# Reading the interface of a minibinder on a THAP4-like barrel

The surface covered here is a set of strands and neighbouring loops on a THAP4-like heme-binding beta-barrel domain-containing protein from Alveolata. The binder is an 84-residue helical miniprotein. All structures and effects on binding described below come from computation, not experiment.

Target sequence: MDTAKPSDKLVFFQGSWKGQGKVLEKPVAYDESLTFTLCRSDPAIVLSVQQFTKHSELGIPLHAENGFIKIYGPPLDAEGTRRVEATFSHPFSLQEVEEGTFDGKRMVLEAKQFQRGPTAKGKQTTAFRREYWINESGDLCYKMFLGVDGAEAFEHLNGELKQV

Starting binder: MLSPEELKKIFDLAYEYVHGKLPDKNPLELLKKVLGRELSKEETEKIVKQVEDIADGMDAVFPEQNEDSPVYNAKELLKELRKQ

Folding the sequences together gives this model.
């Protein structure tokens, strides 16, 4: 039967995904649209990322991000784990660089640097980590961990998105 | 308790208040117009609380805000309503 090739596992996020996420520390749910587009696959895999959210009940736009995820070619270990680097821009004048790994099943990224424009206001993101995976139903799932104003990161957002 | 439609109208008002050159208009009169009715002081305070709770929930989604943010817009409008 079909066995996913290593390259297939590295790009199976590709496509458009829609569903709902929630804030874990507050009773807030949001609708999400997330698209990964394959830009190149050699010598490294590059995915562009586009994400939008809106308040589930009110339909008011909340958050968005655009960026690139780069999955490096040479494996780090015998299990095929790859180094990943990502950059994201956010419409509220925040930009950040993330580093992490992808083992063909779970992508884990952690922000190392943040840059804010002069119009950014409010609390500051000072730590951020994200995890992506596909569950047994074929849904794209994520967890996001957030640290604010120098605090240690805590689990902040969950999402479960269906391919469209 | 305001309906989701009424709440959305208030968030739209907040955007226009901050961006649409309404800041020197009376925010309580603007609120009455948007809701289509008179408001007691007690009712206005309840509305302010409801909108603030929603904005605080939205703020939890992403810490950074700017003038395009519905959280920022709502809090600016609420600040002015409290002066009434």
């Amino acid at each position: 039967m079909d066995t996913a090739k290593p390259s297939d596992k590295l790009v199976f996020f590709q496509g458009s995904w829609k569903g709902q996420g929630k804030v874990l520390e507050k009773p807030v749910a949001y609708d999400e649209s997330l698209t990964f587009t394959l830009c190149r696959s050699d010598p490294a895999i590059v995915l562009s990322v586009q994400q939008f959210t809106k308040h589930s009940e009110l339909g008011i736009p909340l958050h968005a991000e655009n960026g690139f995820i780069k999955i490096y070619g040479p494996p780090l270990d015998a299990e095929g784990t790859r180094r990943v680097e990502a950059t994201f821009s956010h419409p509220f004048s925040l930009q950040e660089v993330e580093e992490g790994t992808f083992d063909g099943k779970r992508m884990v990224l952690e922000a190392k640097q943040f840059q804010r424009g002069p119009t950014a206001k409010g609390k500051q993101t000072t730590a951020f980590r994200r995890e992506y995976w596909i569950n047994e139903s074929g849904d794209l799932c994520y967890k996001m961990f957030l640290g604010v104003d120098g605090a240690e990161a805590f689990e902040h957002l969950n999402g479960e998105l269906k391919q469209v | 308790m305001l309906s989701p439609e009424e709440l959305k109208k208030i968030f739209d008002l907040a955007y226009e208040y901050v961006h649409g050159k309404l800041p020197d208009k009376n925010p309580l009169e603007l609120l009455k117009k948007v809701l289509g009715r008179e408001l007691s002081k007690e009712e206005t305070e309840k509305i302010v609380k409801q909108v603030e709770d929603i904005a605080d929930g939205m703020d939890a989604v992403f810490p950074e805000q700017n003038e395009d943010s519905p959280v920022y817009n709502a809090k600016e409008l609420l600040k002015e309503l409290r002066k009434q």

The binder's first helix rests on target L58 and I60. The end of its third helix and the following loop run past target H156, F92, R116 and T125. Each variant is compared with the template, the best design so far, and all replacements are in the binder.

## F11->L/N66->Q/Y72->F

Q: Should I expect F11->L/N66->Q/Y72->F to boost binding?

A: No, expect a decline. In the template, F11 lies against target L58 and I60, N66 against target F92 and T119, and Y72 against target K121. The variant cannot be placed reliably, so no single replacement can be blamed.

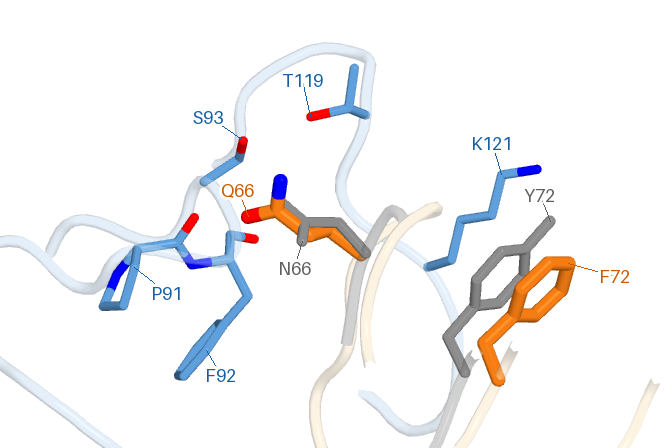
N66->Q and Y72->F near target F92, T119 and K121, with old side chains gray, new ones orange and target residues blue. Dashes in these pictures mark polar contacts in a single prediction; the description keeps to bonds found in a majority of the models.

## K8->E/F11->H

Q: How does predicted binding shift, if at all, with K8->E/F11->H?

A: It shifts downward, and the binder's position becomes uncertain. K8 only grazes target L58, while F11 covers target L58 and I60. A more polar histidine may suit that greasy patch poorly, though the charge reversal could also matter.

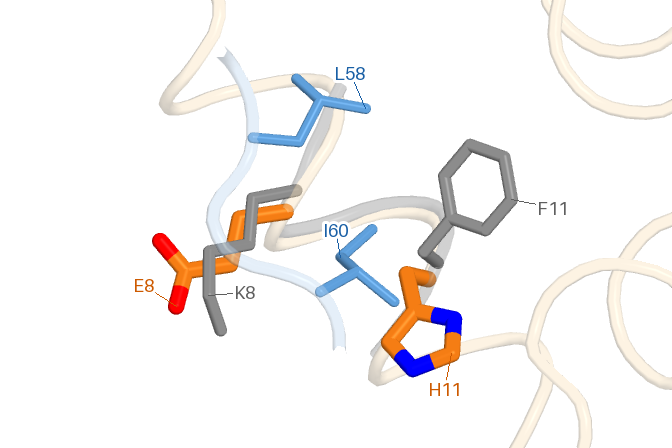
K8->E and F11->H, laid onto the template's pose, beside target L58 and I60.

## G57->L/F62->L/Q65->L

Q: Does G57->L/F62->L/Q65->L lose affinity for the target?

A: Yes, a loss is predicted, with no dependable pose. In the template, G57 skims target V28, Q65 makes a backbone hydrogen bond with target K121, and F62 sits among target H63, H90, F92 and L94. Leucine may underfill that aromatic pocket.

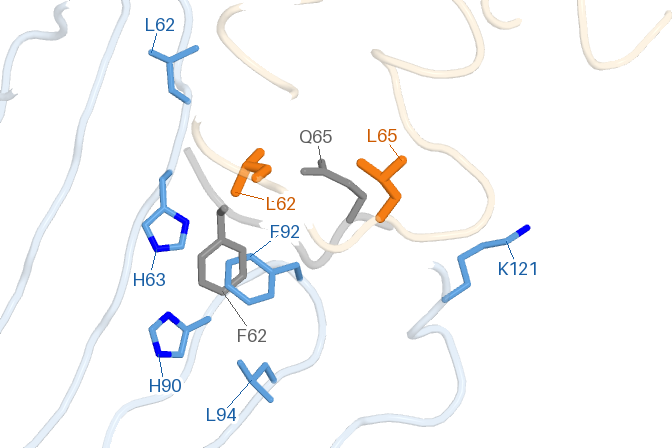
F62->L and Q65->L with target H63, H90, F92, L94 and K121.

## M58->N/N66->L/P70->A

Q: Can I order M58->N/N66->L/P70->A without worrying about losing binding?

A: No, binding likely drops, and the model finds no convincing placement. N66 had touched target F92 and T119, M58 target H55, I60 and L62, and P70 target I60. Shrinking the last two plausibly uncovers hydrophobic surface.

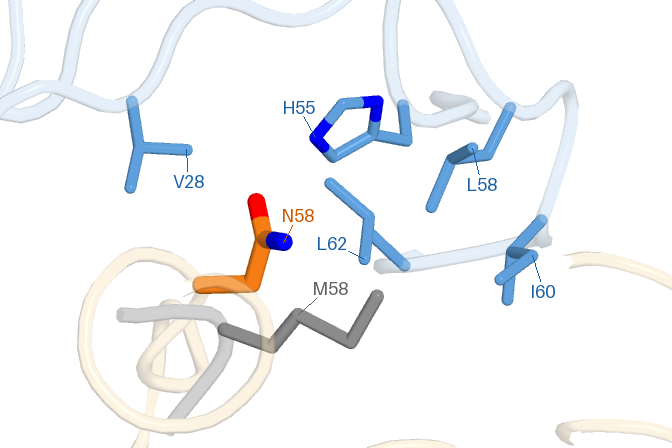
M58->N near target H55, I60 and L62.

## G57->I/P63->D/E64->Y

Q: Should I expect G57->I/P63->D/E64->Y to boost binding?

A: No, expect a steep decline, with the pose unresolved. Isoleucine adds bulk near target V28, and aspartate brings charge where P63 met target K123 and L146. Tyrosine cannot reproduce the salt bridge from E64 to target R116 and may disrupt its hydrogen bonds to target T125.

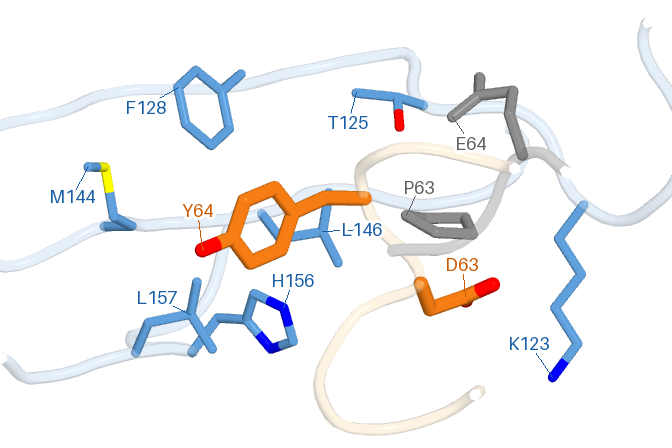
P63->D and E64->Y, laid onto the template's pose, near target K123, T125 and L146.

## G57->S/V61->I

Q: What happens to predicted binding with G57->S/V61->I?

A: It barely shifts. S57 settles against target V28. I61 keeps the backbone hydrogen bond to target H156 and trades target V23 for Y30, T53, L62, H63 and L157. Binder F11 and P70 leave target I60, however, and binder M58 leaves target H55, so gains and losses may cancel. The template stays.

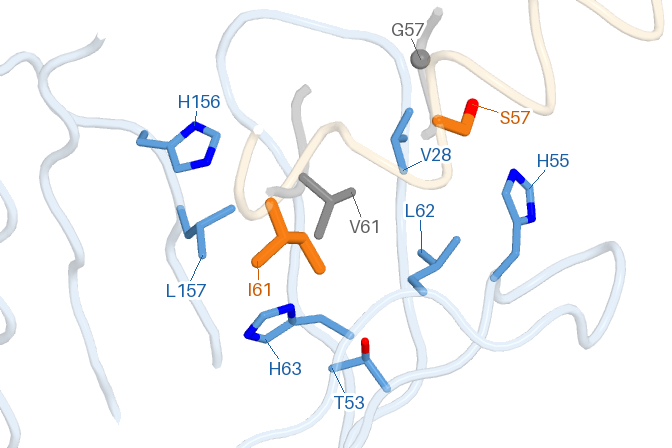
G57->S and V61->I among target V28, T53, L62, H63, H156 and L157.

## E64->D/N66->S

Q: Does E64->D/N66->S lose affinity for the target?

A: No, it is predicted to gain affinity. D64 keeps the salt bridge to target R116 and the hydrogen bonds to target T125, and now touches target F92 instead of L94. S66 retains target F92 but releases T119. Shorter side chains may seat the loop more snugly, since binder V61 gains target Y30 and binder F62 gains target L146, though it loses H90. This pair enters the template.

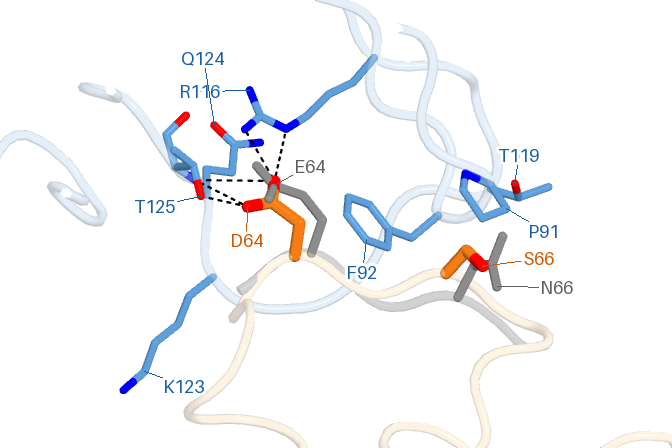
E64->D and N66->S with target F92, R116, T119, Q124 and T125.

## S66->N/E67->D

Q: Can I order S66->N/E67->D and count on keeping binding?

A: No, binding likely falls. N66 regains target T119, and D67 keeps glutamate's contacts with target T119 and K121. Binder Q65 stops leaning on target K121 and binder P4 leaves target E57, but these small changes offer no clear explanation.

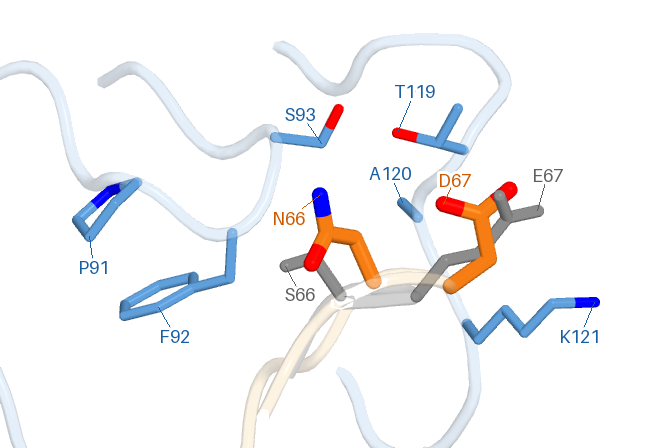
S66->N and E67->D beside target F92, T119 and K121.

## M1->G/P4->N/F62->W

Q: Should I expect M1->G/P4->N/F62->W to boost binding?

A: Yes, a boost is likely. Position 1 makes no lasting contact either way, and position 4 moves from target E57 to L58. W62 gives up target L94, adds H90 and L157, and hydrogen bonds to target T125. Its larger ring and NH donor are the plausible cause, though not tested alone. All three replacements are carried forward.

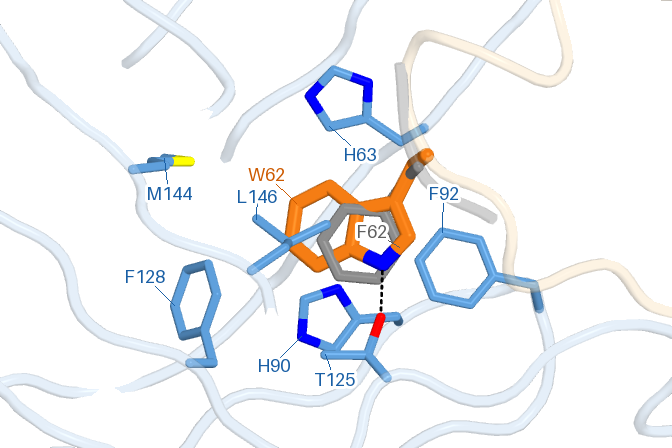
F62->W among target H63, H90, F92, T125, F128 and L146.

## V61->T/Q65->E/S66->G

Q: Which way, if any, does predicted binding move with V61->T/Q65->E/S66->G?

A: It moves sharply downward, leaving no trustworthy pose. Threonine puts a hydroxyl where V61 met target V23 and Y30, glutamate adds charge where Q65 lay along target K121, and glycine removes the side chain touching target F92. Their effects cannot be separated.

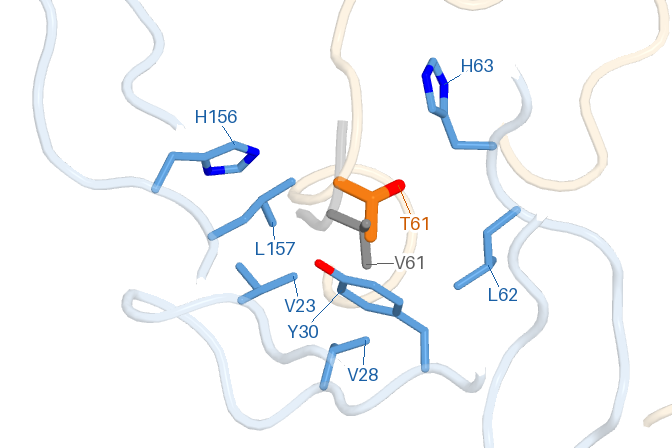
V61->T near target V23, Y30 and H156.

## N4->L/K8->E/A60->I

Q: Does N4->L/K8->E/A60->I lose affinity for the target?

A: Yes, a large loss is predicted, and the docking is uncertain. In the template, N4 and K8 both touch target L58, and the backbone of A60 bonds to target H156. A branched isoleucine might crowd that bond, although K8->E also appeared in an earlier setback.

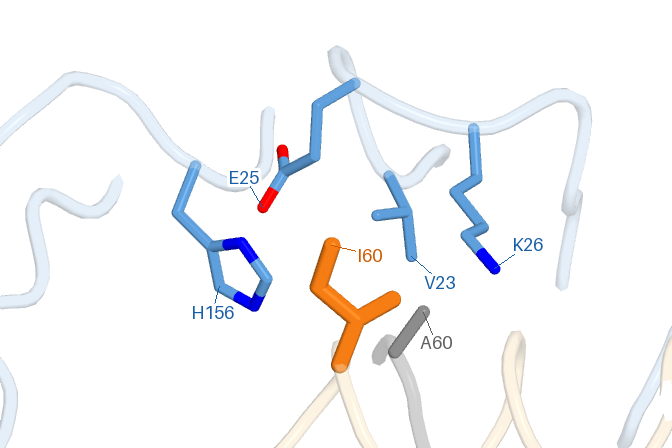
A60->I near target V23, K26 and H156.

## L7->K/P63->D/E67->R

Q: Can I order L7->K/P63->D/E67->R without risking binding?

A: No, binding likely plummets, and no clear arrangement emerges. Charges replace L7, which lay on target L58, and P63, which lay on target K123 and V148. Arginine also removes the acid that pairs with target K121. Losing proline's rigidity may hurt, as both P63->D variants fare badly.

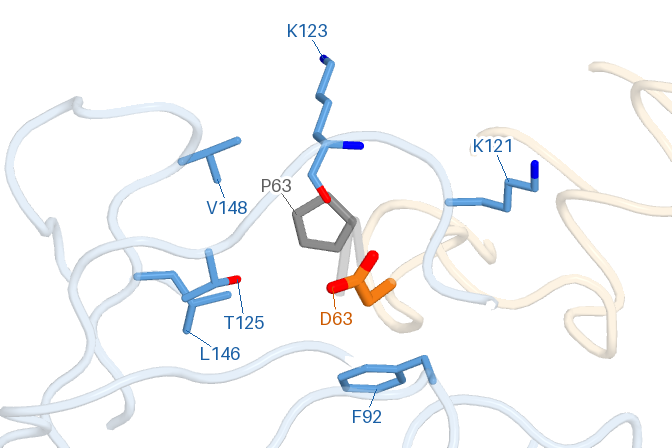
P63->D, laid onto the template's pose, near target K123, L146 and V148.

## L7->I/K8->R/S69->M

Q: Should I expect L7->I/K8->R/S69->M to boost binding?

A: Yes, a gain is expected. I7 stays on target L58, while R8 hydrogen bonds to that residue's backbone, where lysine made only packing contact. M69 lies against target F92, which serine hardly reached, and binder S66 picks up target T119. Either the new bond or the added hydrophobic cover could help. This becomes the template.

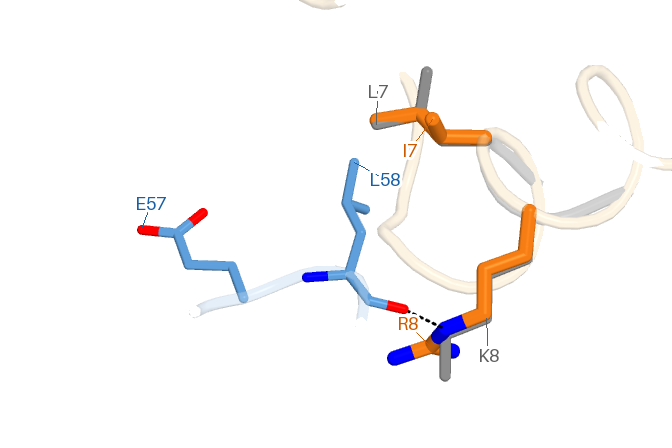
L7->I and K8->R beside target E57 and L58.

## V61->W/W62->M/D64->Q

Q: How does predicted binding respond to V61->W/W62->M/D64->Q?

A: It falls a long way. W61 leaves target V23 and reaches H63, M144 and L157, but M62 loses target H63, H90 and L146 and the hydrogen bond to T125. Neutral Q64 bonds to target R116 and the backbone of F92 and S93, yet forfeits the salt bridge and its bonds to target T125. The new contacts apparently cannot replace the old network.

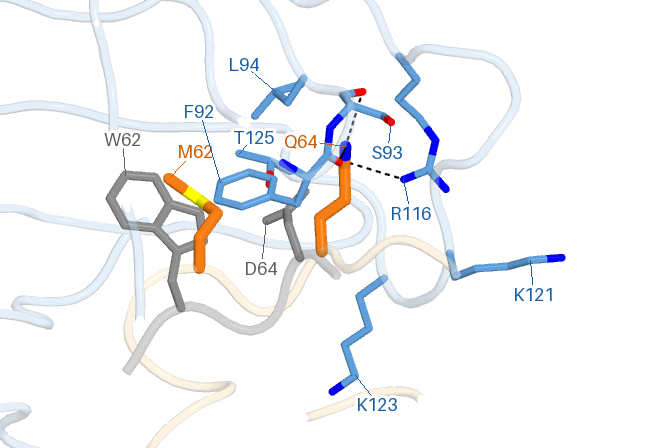
W62->M and D64->Q with target F92, S93, R116 and T125.

## A60->E/P63->I/Q65->L

Q: Does A60->E/P63->I/Q65->L lose affinity for the target?

A: Yes, much is lost in the prediction. E60 gains a salt bridge to target K26 and I63 adds target L146, while L65 keeps only its backbone bond to target K121. Binder W62 loses target L146 and its hydrogen bond to T125, suggesting that the loop has shifted unfavorably.

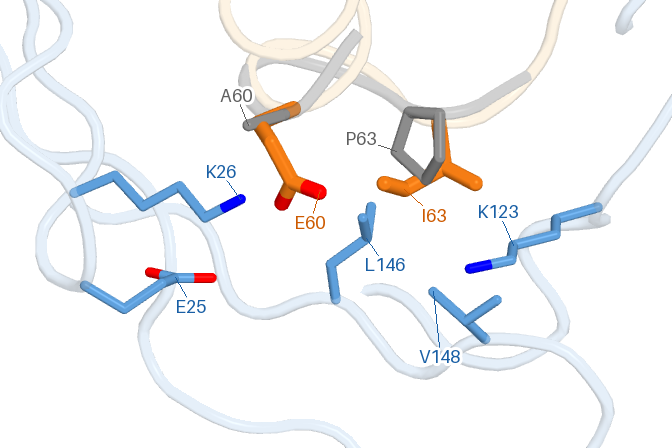
A60->E and P63->I near target K26, K123, L146 and V148.

## S66->G/E67->R

Q: Can I order S66->G/E67->R without worrying about losing binding?

A: Yes, binding should hold about steady. G66 only brushes target F92 and T119. R67 loses the salt bridge and packing with target K121 but keeps the backbone bond to target T119, and binder M69 gains target P91. That salt bridge therefore seems dispensable here. The template is unchanged.

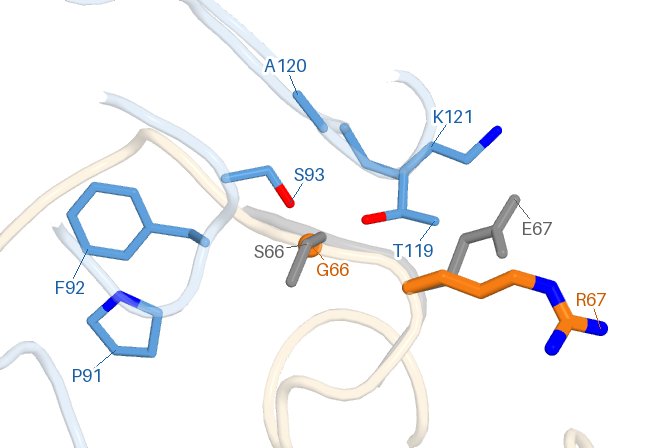
S66->G and E67->R beside target P91, F92, T119 and K121.

## R8->L/M58->L/E67->D

Q: Should I expect R8->L/M58->L/E67->D to boost binding?

A: No, expect a large decline. Leucine at 8 exchanges the hydrogen bond to target L58 for contact with target I60. Leucine at 58 keeps methionine's partners, and D67 loses the salt bridge to target K121. Binder W62 also loses its bond to target T125, and binder M69 leaves target F92, so the damage may be spread out.

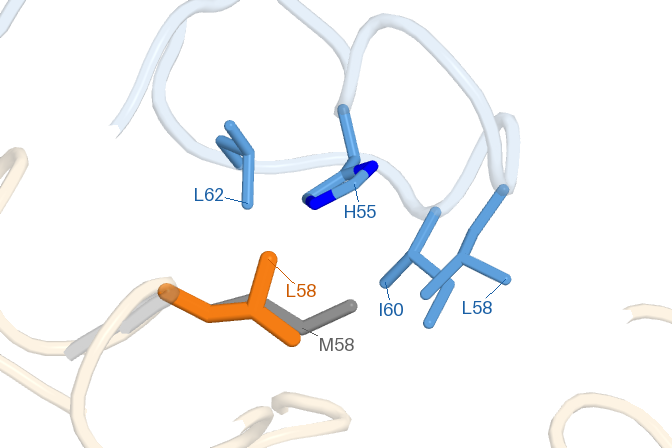
M58->L among target H55, L58, I60 and L62.

## D53->E/D68->F

Q: How does predicted binding shift, if at all, with D53->E/D68->F?

A: It hardly changes. Neither acid at position 53 engages the target steadily. F68 rests on target T119, whereas aspartate just grazed target P91, but this peripheral contact seems to add little. Neither replacement is kept.

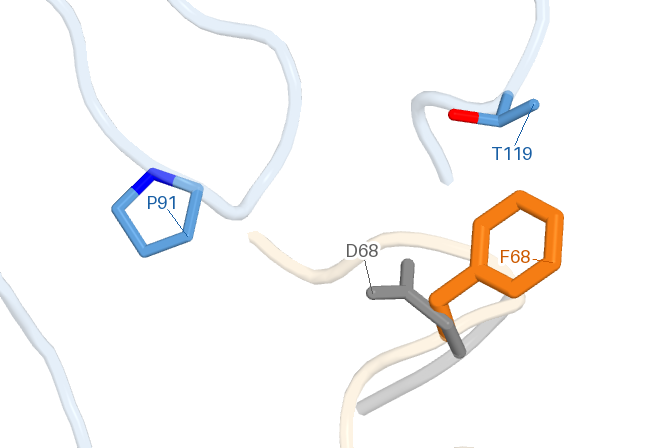
D68->F near target P91 and T119.

## What this target wants from a binder

The best design carries M1->G/P4->N/L7->I/K8->R/F62->W/E64->D/N66->S/S69->M. It has a confidently modelled interface and is predicted to bind far better than the start.

Final binder: GLSNEEIRKIFDLAYEYVHGKLPDKNPLELLKKVLGRELSKEETEKIVKQVEDIADGMDAVWPDQSEDMPVYNAKELLKELRKQ

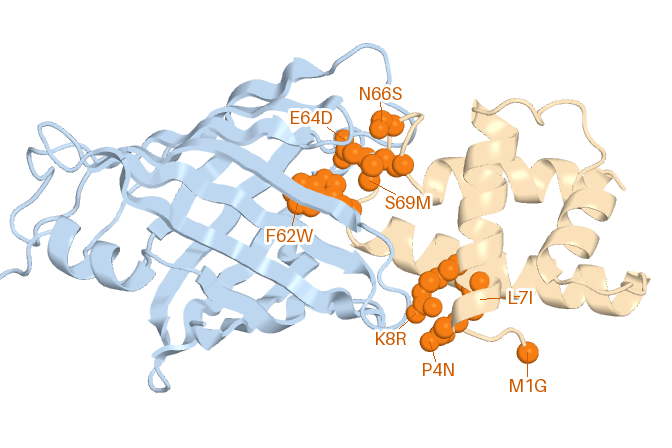
The final complex, with the target pale blue, the binder pale orange and side chains that differ from the start as orange spheres.

The predictions favor a large aromatic at binder position 62, with tryptophan filling the pocket of target H63, H90, F92, F128 and L146 and bonding to T125. They favor a short acid at 64 for target R116 and T125, with proline between the two. Small or modest nonpolar residues at binder 60 and 61 accompany the backbone bonds to target H156, while the backbone of binder 65 and 67 pairs with target K121 and T119.

Around this core, the favored design has serine at 66 and methionine at 69 against target F92. Its hydrophobic residues at 7, 11, 58 and 70 cover target L58 and I60, and arginine at 8 reaches the backbone of target L58.

The predictions argue against shrinking position 62, neutralizing 64, replacing P63, putting an acid at 8 or making the hydrophobic contacts polar. These replacements all came in combinations, so each warning is an inference. Extra contacts do not appear to pay when they come at the cost of those made by binder positions 62 and 64.